# Fitting an antibody to a bacterial nucleotidyl transferase domain

How does an antibody grip a surface that is both acidic and greasy? On this bacterial polymerase nucleotidyl transferase domain-containing protein, the site mixes carboxylates with aromatic and aliphatic side chains across helices, strands and loops. Burying nonpolar surface is favorable, but burying a charge without a partner is costly.

The target sequence: MDVRTVIDGMNRNLKLRFSDYRGVYFFGSRQRGDFQEDSDYDLVFVFDGKPDWRKEDQIRDIVYQHALEYDVIIDGKYYAQDEIEHYRTPFCEIVYKEGKFYGV

The starting antibody Fv: VH: QVQLQQSGAELARPGASVKLSCKATGYTFTKQEMQWVKQRPGQGMEWIGAIRPDTGKTRYTQKFKGKATLTADKSSSTAFMQLRSLASEDSAVYYCARGPEDSFLSSFAYWGQGTTLTVSS VL: QAVVTQESALTTSPGETVTLTCRSSTGALKSGMFPNWVQEKPDHLFTGLIGGNGNRLPGVPARFSGSLIGDKAALTITGAQTEDEAIYFCALMGVRITVFGGGTKLTVL

This is the structural model for those sequences.
């Protein structure tokens, strides 16, 4: 499955539901090309502010629907844009510097 | 109100096949997956698989690939499970289940009454 | 395939708070795994209690709640009632498969 097809579907739906959705970083072994066929897609979904638990539940439902549709395993995390861009954690720095961003 | 009405009890010989049904009323049949679950005394609950009726797309636990075949008929709002090459370990109660219309994460909200299958020589 | 483990039996009393747990053999619940809770009462009466988002399903009494505690999913009954005597199953939903736990028999005395 082409990663662009998986991401475009999610980006379209998330933007329709959440006006503050900015896009997704794709990183990890699948982005690097050193993956097993059943490896997770490592994705960081980016919003203006960090989603609260209720919003995060809605996002998880949408992501699960797309994971089912495309028969892929998604390891998703949800961050505010400024957390990634200001390297809030070492993880955020890795995502920003090494990930590929697919914006909306 | 959501109701899942399953077909009646089945008695079968080893080696035969059986087709169980689950008719849904009171909701939109097409987008939510219909789940299928096996219950044997002392073995607990086993998820067999699921079908999305609008696409016919199926998922199975490895144990049930080749044993179970899930289908759906949108015009009758009915899901089906065929079990082939029946053996004594297939004797169980089989359930269909599904979630509410507004969430794919809550797939076991509503249950059918179960169909008892007995496989005897 | 992961094994889902639940307490085999628990005993509580009317009015007490009891927590049932659900654990995957692969450790902490991964992103993309969604615990569902189901109640079985006598004569194969199954009712969904908690969906994978942690919310009570329609018609479920407020005394039932779902949560994550450490690396486990949890079902809490706050103020157990005698009619809560039942078997409780955890189903961990994933994209490829769903796995049921062995069920917890709750006795209310």
């Amino acid at each position: 499955m082409d990663v662009r097809t998986v991401i475009d579907g999610m980006n379209r739906n998330l933007k329709l539901r959440f006006s503050d959705y900015r896009g997704v970083y794709f990183f990890g072994s699948r982005q690097r090309g050193d993956f097993q066929e059943d490896s997770d897609y490592d994705l960081v979904f980016v919003f203006d502010g960090k989603p609260d638990w209720r919003k995060e539940d809605q996002i998880r439902d949408i992501v699960y629907q797309h994971a089912l549709e495309y028969d892929v395993i998604i390891d998703g995390k949800y961050y505010a844009q400024d957390e990634i861009e200001h390297y809030r954690t070492p993880f955020c720095e890795i995502v920003y510097k090494e990930g590929k961003f697919y914006g909306v | 109100q959501v109701q899942l009405q399953q077909s009646g009890a089945e008695l079968a010989r080893p080696g035969a096949s059986v087709k169980l049904s689950c008719k849904a009323t009171g909701y939109t049949f097409t987008k939510q997956e219909m789940q299928w679950v096996k219950q044997r005394p002392g073995q607990g609950m086993e998820w067999i698989g699921a079908i999305r009726p609008d696409t016919g797309k199926t998922r199975y636990t490895q144990k049930f690939k080749g044993k179970a075949t899930l289908t759906a008929d949108k015009s009758s709002s009915t899901a089906f499970m065929q079990l082939r090459s029946l053996a004594s370990e297939d004797s169980a109660v089989y359930y269909c289940a599904r979630g509410p219309e507004d969430s794919f994460l809550s797939s076991f909200a509503y249950w059918g009454q179960g169909t008892t299958l007995t496989v005897s020589s | 395939q992961a094994v889902v483990t639940q307490e085999s039996a628990l005993t509580t009393s009317p009015g007490e708070t009891v927590t049932l747990t659900c654990r995957s053999s692969t450790g902490a619940l991964k992103s993309g795994m969604f615990p569902n809770w189901v109640q079985e009462k006598p004569d194969h009466l199954f009712t969904g209690l908690i969906g994978g988002n942690g919310n009570r399903l329609p018609g479920v009494p407020a005394r039932f709640s779902g949560s994550l505690i450490g690396d486990k999913a949890a079902l809490t009954i706050t103020g157990a009632q005698t009619e809560d005597e039942a078997i409780y199953f955890c189903a961990l939903m994933g994209v490829r498969i769903t796995v049921f736990g062995g069920g917890t028999k709750l006795t209310v005395l």

Residues are numbered sequentially along each chain, and the antibody's chains are called heavy and light. Every structure and binding effect here is a computed best guess, not a measurement. Each variant is compared with the baseline, the best design so far, and its change is kept only if it improves on it.

## 1. Heavy Lys57Tyr

With heavy Lys57Tyr, the binder is predicted to bind worse. The CDR-H2 lysine hydrogen-bonds to the backbone of the target's Leu68 and Glu69. Tyrosine instead packs against and hydrogen-bonds to the target's Asp71, apparently a poor trade for a positive charge beside an acidic patch.

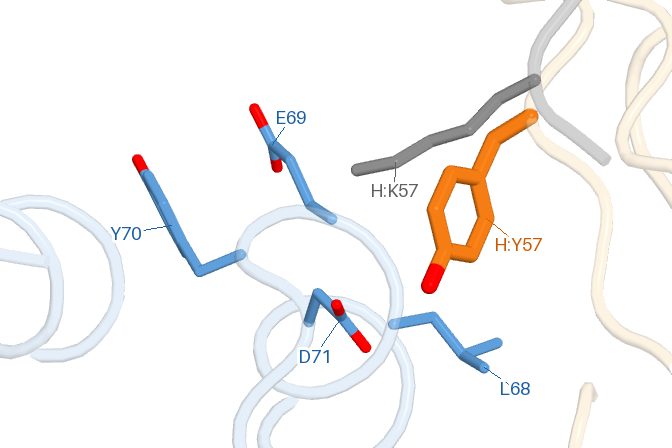
Heavy Lys57Tyr, with the old side chain gray, the new one orange, and target Leu68, Glu69, Tyr70 and Asp71 blue. Each close-up shows one of several predicted models, with close polar atoms joined by dashes; the description keeps to bonds found in a majority of the models.

## 2. Heavy Phe104Asp

The CDR-H3 change heavy Phe104Asp sharply weakens predicted binding. Phenylalanine rests on the target's Tyr64 and Gln65, while its backbone hydrogen-bonds to target Asp61. The variant has no reliable pose, plausibly because aspartate removes the ring and brings negative charge near Asp61.

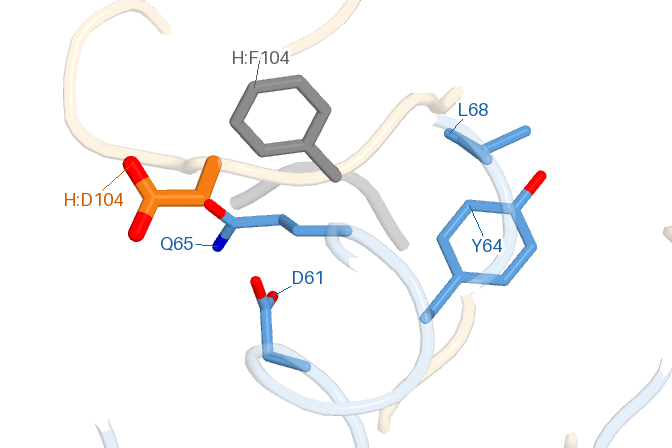
Heavy Phe104Asp laid onto the baseline pose, with target Asp61, Tyr64, Gln65 and Leu68.

## 3. Light Phe34Trp

For predicted binding, light Phe34Trp is harmful. Both rings pack against the target's Tyr64 from CDR-L1, but heavy Ser103 loses its hydrogen bond to target Asp61. The bulkier indole may disturb the fit of neighboring loops.

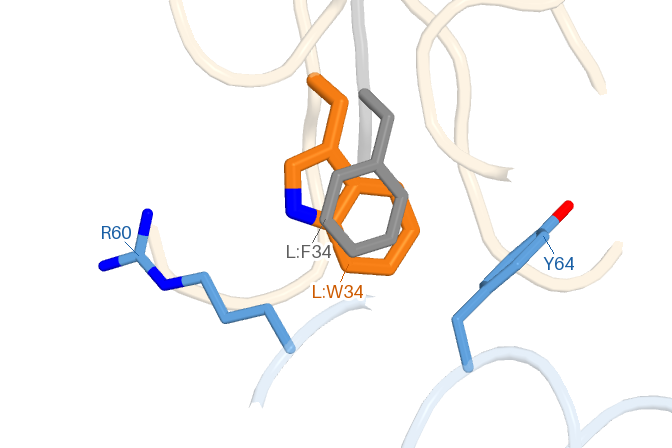
Light Phe34Trp with target Arg60 and Tyr64.

## 4. Light Ser31His

As for light Ser31His, the binder is expected to bind about as well as before. Serine's hydrogen bond to the backbone of target Gly76 gives way to histidine packing on target Asp75. Either the contacts are comparable or neither contributes much.

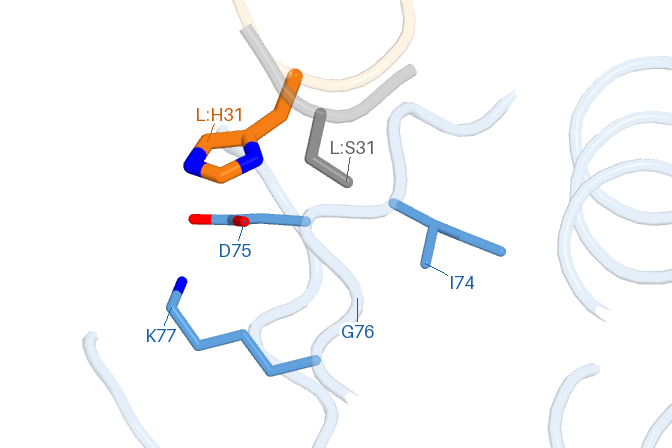
Light Ser31His with target Ile74, Asp75, Gly76 and Lys77.

## 5. Heavy Arg59Met

In CDR-H2, heavy Arg59Met weakens modelled binding. Arginine lies against the target's Leu68, whereas methionine meets target Trp53 and Arg54 in a different pose. Arginine may help orient the antibody, though the rearrangement makes a local explanation uncertain.

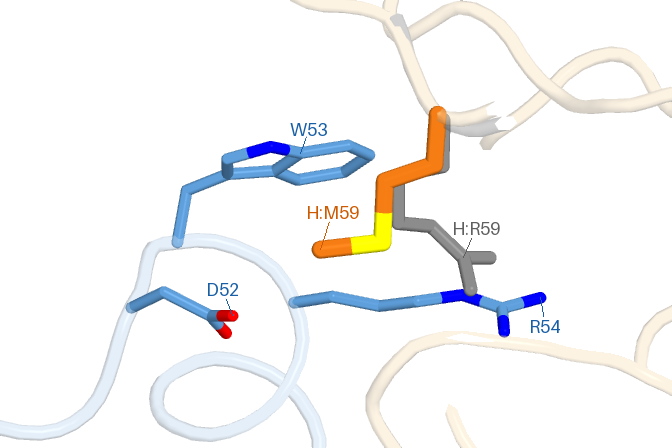
Heavy Arg59Met, the old binder laid onto the new pose, with target Asp52, Trp53 and Arg54.

## 6. Light Ser31Gly

For predicted binding, light Ser31Gly is inconsequential. Glycine loses the hydrogen bond to target Gly76 and only grazes target Ile74 and Asp75, while light Lys30 gains a salt bridge to target Asp40. Together with the histidine result, this suggests that the hydroxyl is dispensable.

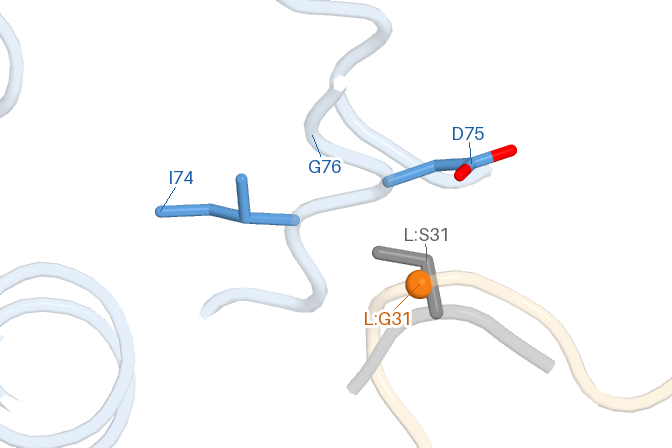
Light Ser31Gly with target Ile74, Asp75 and Gly76.

## 7. Light Arg96Tyr

With light Arg96Tyr, the binder is predicted to bind far worse. This CDR-L3 arginine forms salt bridges with the target's Asp38 and Asp71, hydrogen-bonds to the Asp71 backbone, and packs on Asp71 and Ile73. Tyrosine yields no trustworthy pose, probably because a neutral ring cannot balance those carboxylates.

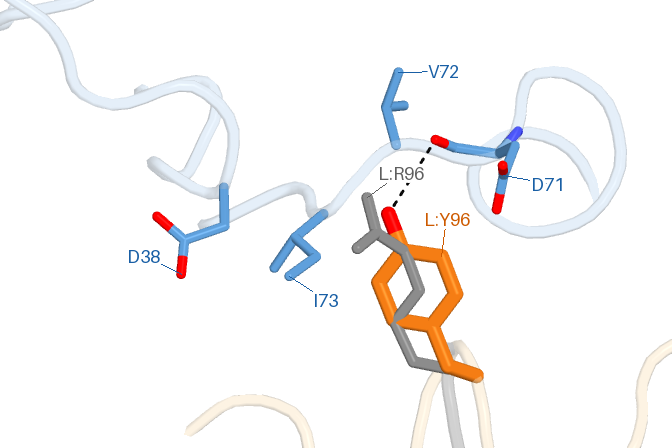
Light Arg96Tyr with target Asp38, Asp71, Val72 and Ile73.

## 8. Light Phe34Asp

The change light Phe34Asp greatly weakens predicted binding. Phenylalanine covers part of the target's Tyr64, and with aspartate the complex cannot be modelled with confidence. A small, charged group presumably gives up that packing and is costly to bury.

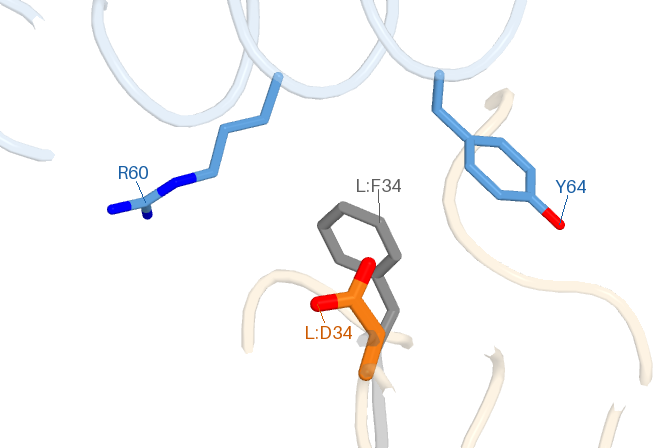
Light Phe34Asp laid onto the baseline pose, with target Arg60 and Tyr64.

## 9. Light Val95Trp

For computed binding, light Val95Trp is very harmful. Valine in CDR-L3 nestles against the target's Tyr64, Ala67 and Leu68, and no convincing pose emerges with tryptophan. Both are hydrophobic, so the likely problem is size.

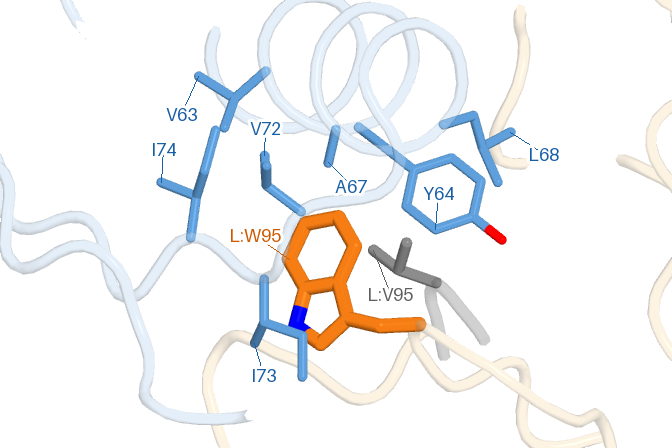
Light Val95Trp with nearby target residues including Tyr64, Ala67, Leu68 and Ile73.

## 10. Light Asn55Arg

As for light Asn55Arg, the binder is predicted to bind better. Asparagine in CDR-L2 only brushes the target's Trp53. Arginine packs against it and forms a salt bridge with target Asp57, so its length and charge seem to suit an aromatic ring beside an acid. This variant becomes the baseline.

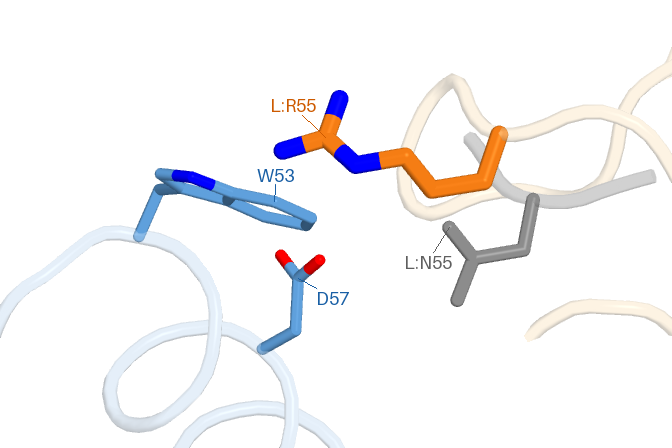
Light Asn55Arg with target Trp53 and Asp57.

## 11. Heavy Asp102Glu

In CDR-H3, heavy Asp102Glu leaves predicted binding about where it is. Both acids make only marginal contact with the target's Asp61, so the extra methylene adds no interaction.

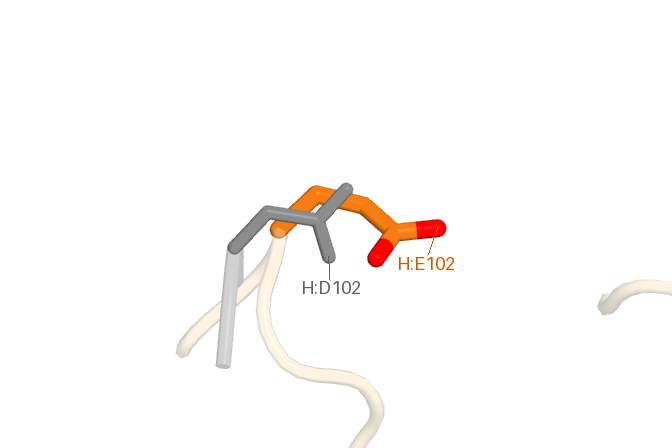
Heavy Asp102Glu, with no target residue close enough to draw.

## 12. Light Phe34Tyr

For modelled binding, light Phe34Tyr makes little difference. Tyrosine packs on the target's Tyr64 as phenylalanine does. Given the tryptophan and aspartate results, this position appears to prefer a six-membered aromatic ring, with or without a hydroxyl.

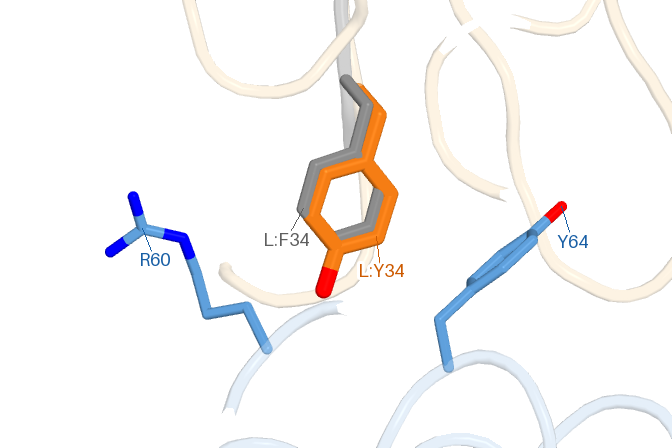
Light Phe34Tyr with target Arg60 and Tyr64.

## 13. Heavy Leu105Pro

With heavy Leu105Pro, the binder is expected to bind much worse. Leucine lies across the target's Arg60, Asp61 and Tyr64, whereas proline leaves the pose unresolved. Proline has less reach, lacks a backbone NH and restricts the chain, any of which could upset CDR-H3.

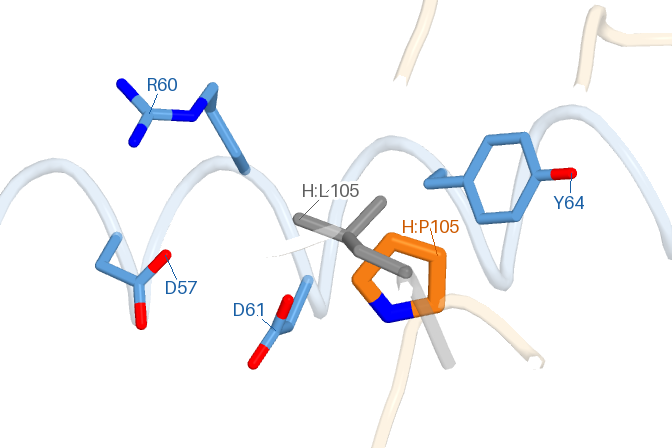
Heavy Leu105Pro with target Asp57, Arg60, Asp61 and Tyr64.

## 14. Light Gly32Ser

The CDR-L1 change light Gly32Ser strengthens predicted binding. Glycine grazes the target's Ile74, and serine just reaches target Asp40 and Ile73 as well. Such faint contacts do not explain the gain, though serine might steady the loop. The baseline now carries light Asn55Arg and Gly32Ser.

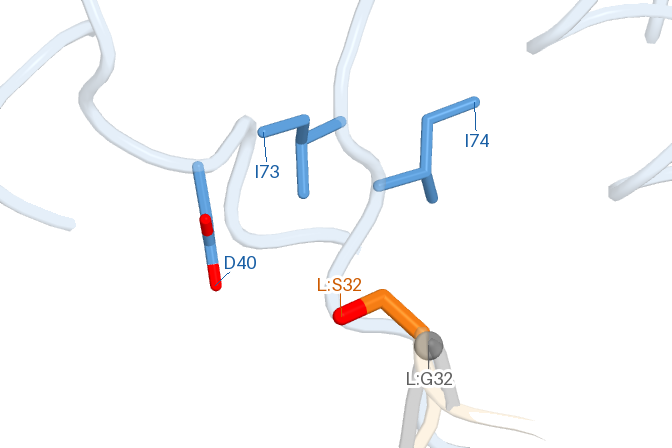
Light Gly32Ser with target Asp40, Ile73 and Ile74.

## 15. Light Lys30Phe

For predicted binding, light Lys30Phe is detrimental. In the current baseline, this CDR-L1 lysine forms a salt bridge with the target's Asp40. Phenylalanine offers only a backbone hydrogen bond to target Arg60, which probably fails to repay the lost charge pair.

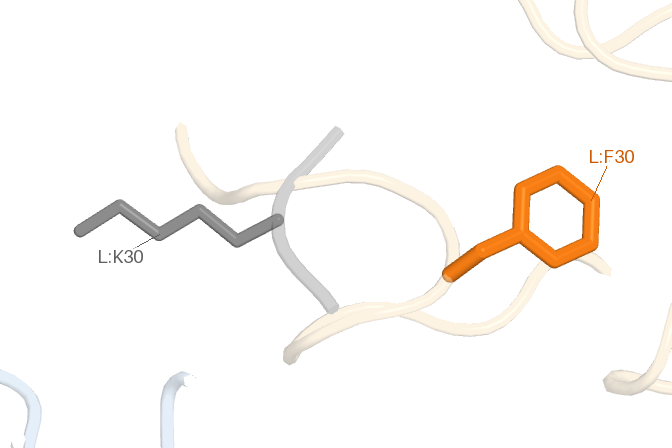
Light Lys30Phe, the old binder laid onto the new pose, with no target residue close enough to draw.

## 16. Heavy Leu105Ile

As for heavy Leu105Ile, predicted binding ends up much as before. Isoleucine keeps the packing on target Tyr64 but not on Arg60 or Asp61. Its backbone hydrogen-bonds to target Asp61, while heavy Ser103 loses its own bond there. Unlike proline, isoleucine preserves both aliphatic reach and a backbone NH, which may be enough.

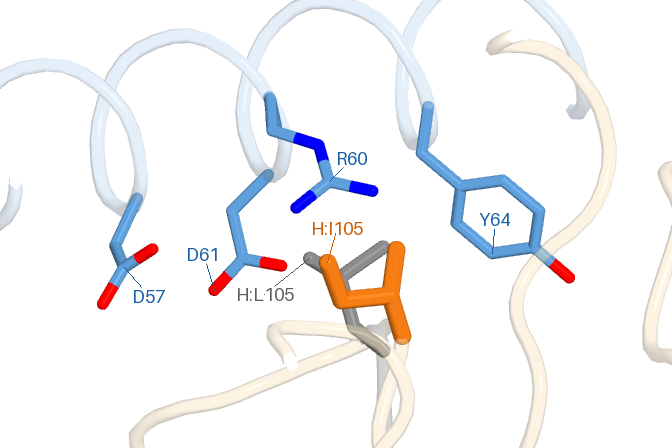
Heavy Leu105Ile with target Asp57, Arg60, Asp61 and Tyr64.

## 17. Light Ser31Thr

The conservative change light Ser31Thr leaves computed binding essentially as is. Serine now hydrogen-bonds to both target Asp75 and the Gly76 backbone, and threonine does the same. The position again looks tolerant.

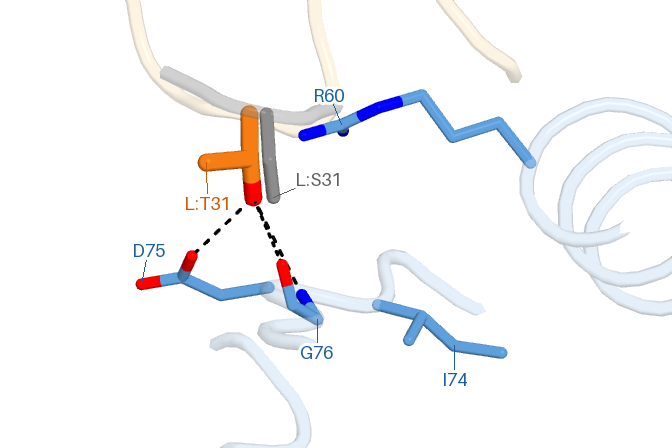
Light Ser31Thr with target Arg60, Ile74, Asp75 and Gly76.

## 18. Heavy Ser103Asp

For predicted binding, heavy Ser103Asp is roughly neutral. Serine's hydrogen bond to target Asp61 gives way to two negative charges close together, and heavy Phe104 stops packing on target Tyr64. Both effects look unfavorable, so the contacts do not account for this result.

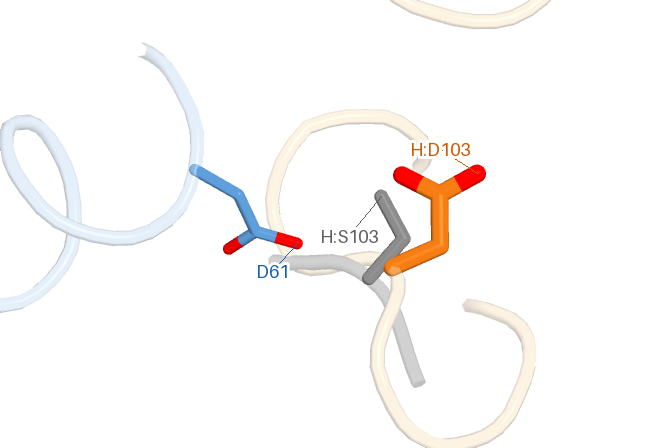
Heavy Ser103Asp with target Asp61.

## What this target wants

The best design carries light Asn55Arg and Gly32Ser. It is predicted to bind better than the start, with moderate confidence in its interface.

Its sequence: VH: QVQLQQSGAELARPGASVKLSCKATGYTFTKQEMQWVKQRPGQGMEWIGAIRPDTGKTRYTQKFKGKATLTADKSSSTAFMQLRSLASEDSAVYYCARGPEDSFLSSFAYWGQGTTLTVSS VL: QAVVTQESALTTSPGETVTLTCRSSTGALKSSMFPNWVQEKPDHLFTGLIGGNGRRLPGVPARFSGSLIGDKAALTITGAQTEDEAIYFCALMGVRITVFGGGTKLTVL

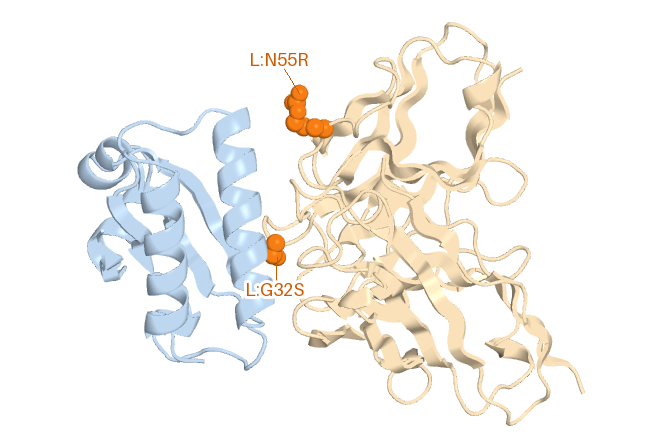
The whole final complex, with the target pale blue, the binder pale orange and the side chains that differ from the start as orange spheres.

The predictions favor a closely fitted hydrophobic cluster around the target's Tyr64. It comprises an aromatic ring at heavy 104, leucine or isoleucine at heavy 105, phenylalanine or tyrosine at light 34, and a compact valine at light 95. Light Met93 adds packing, and light Gly94 a backbone hydrogen bond.

Around that center they favor positive side chains: light Arg96 at target Asp71, light Lys30 at Asp40, heavy Lys57 at the Leu68 and Glu69 backbone, heavy Arg59 on Leu68, and light Arg55 on Trp53. The salt bridges from light Arg55 to target Asp57 and light Arg96 to target Asp38 are absent from the final model, so they are less certain. Serine is preferred to glycine at light 32, while light 31 and heavy 102 and 103 accept the changes tried without benefit.

The predictions argue against aspartate in place of the cluster's rings, tryptophan at light 34 or 95, proline at heavy 105, and neutral replacements for the basic residues at heavy 57 and 59 and light 30 and 96.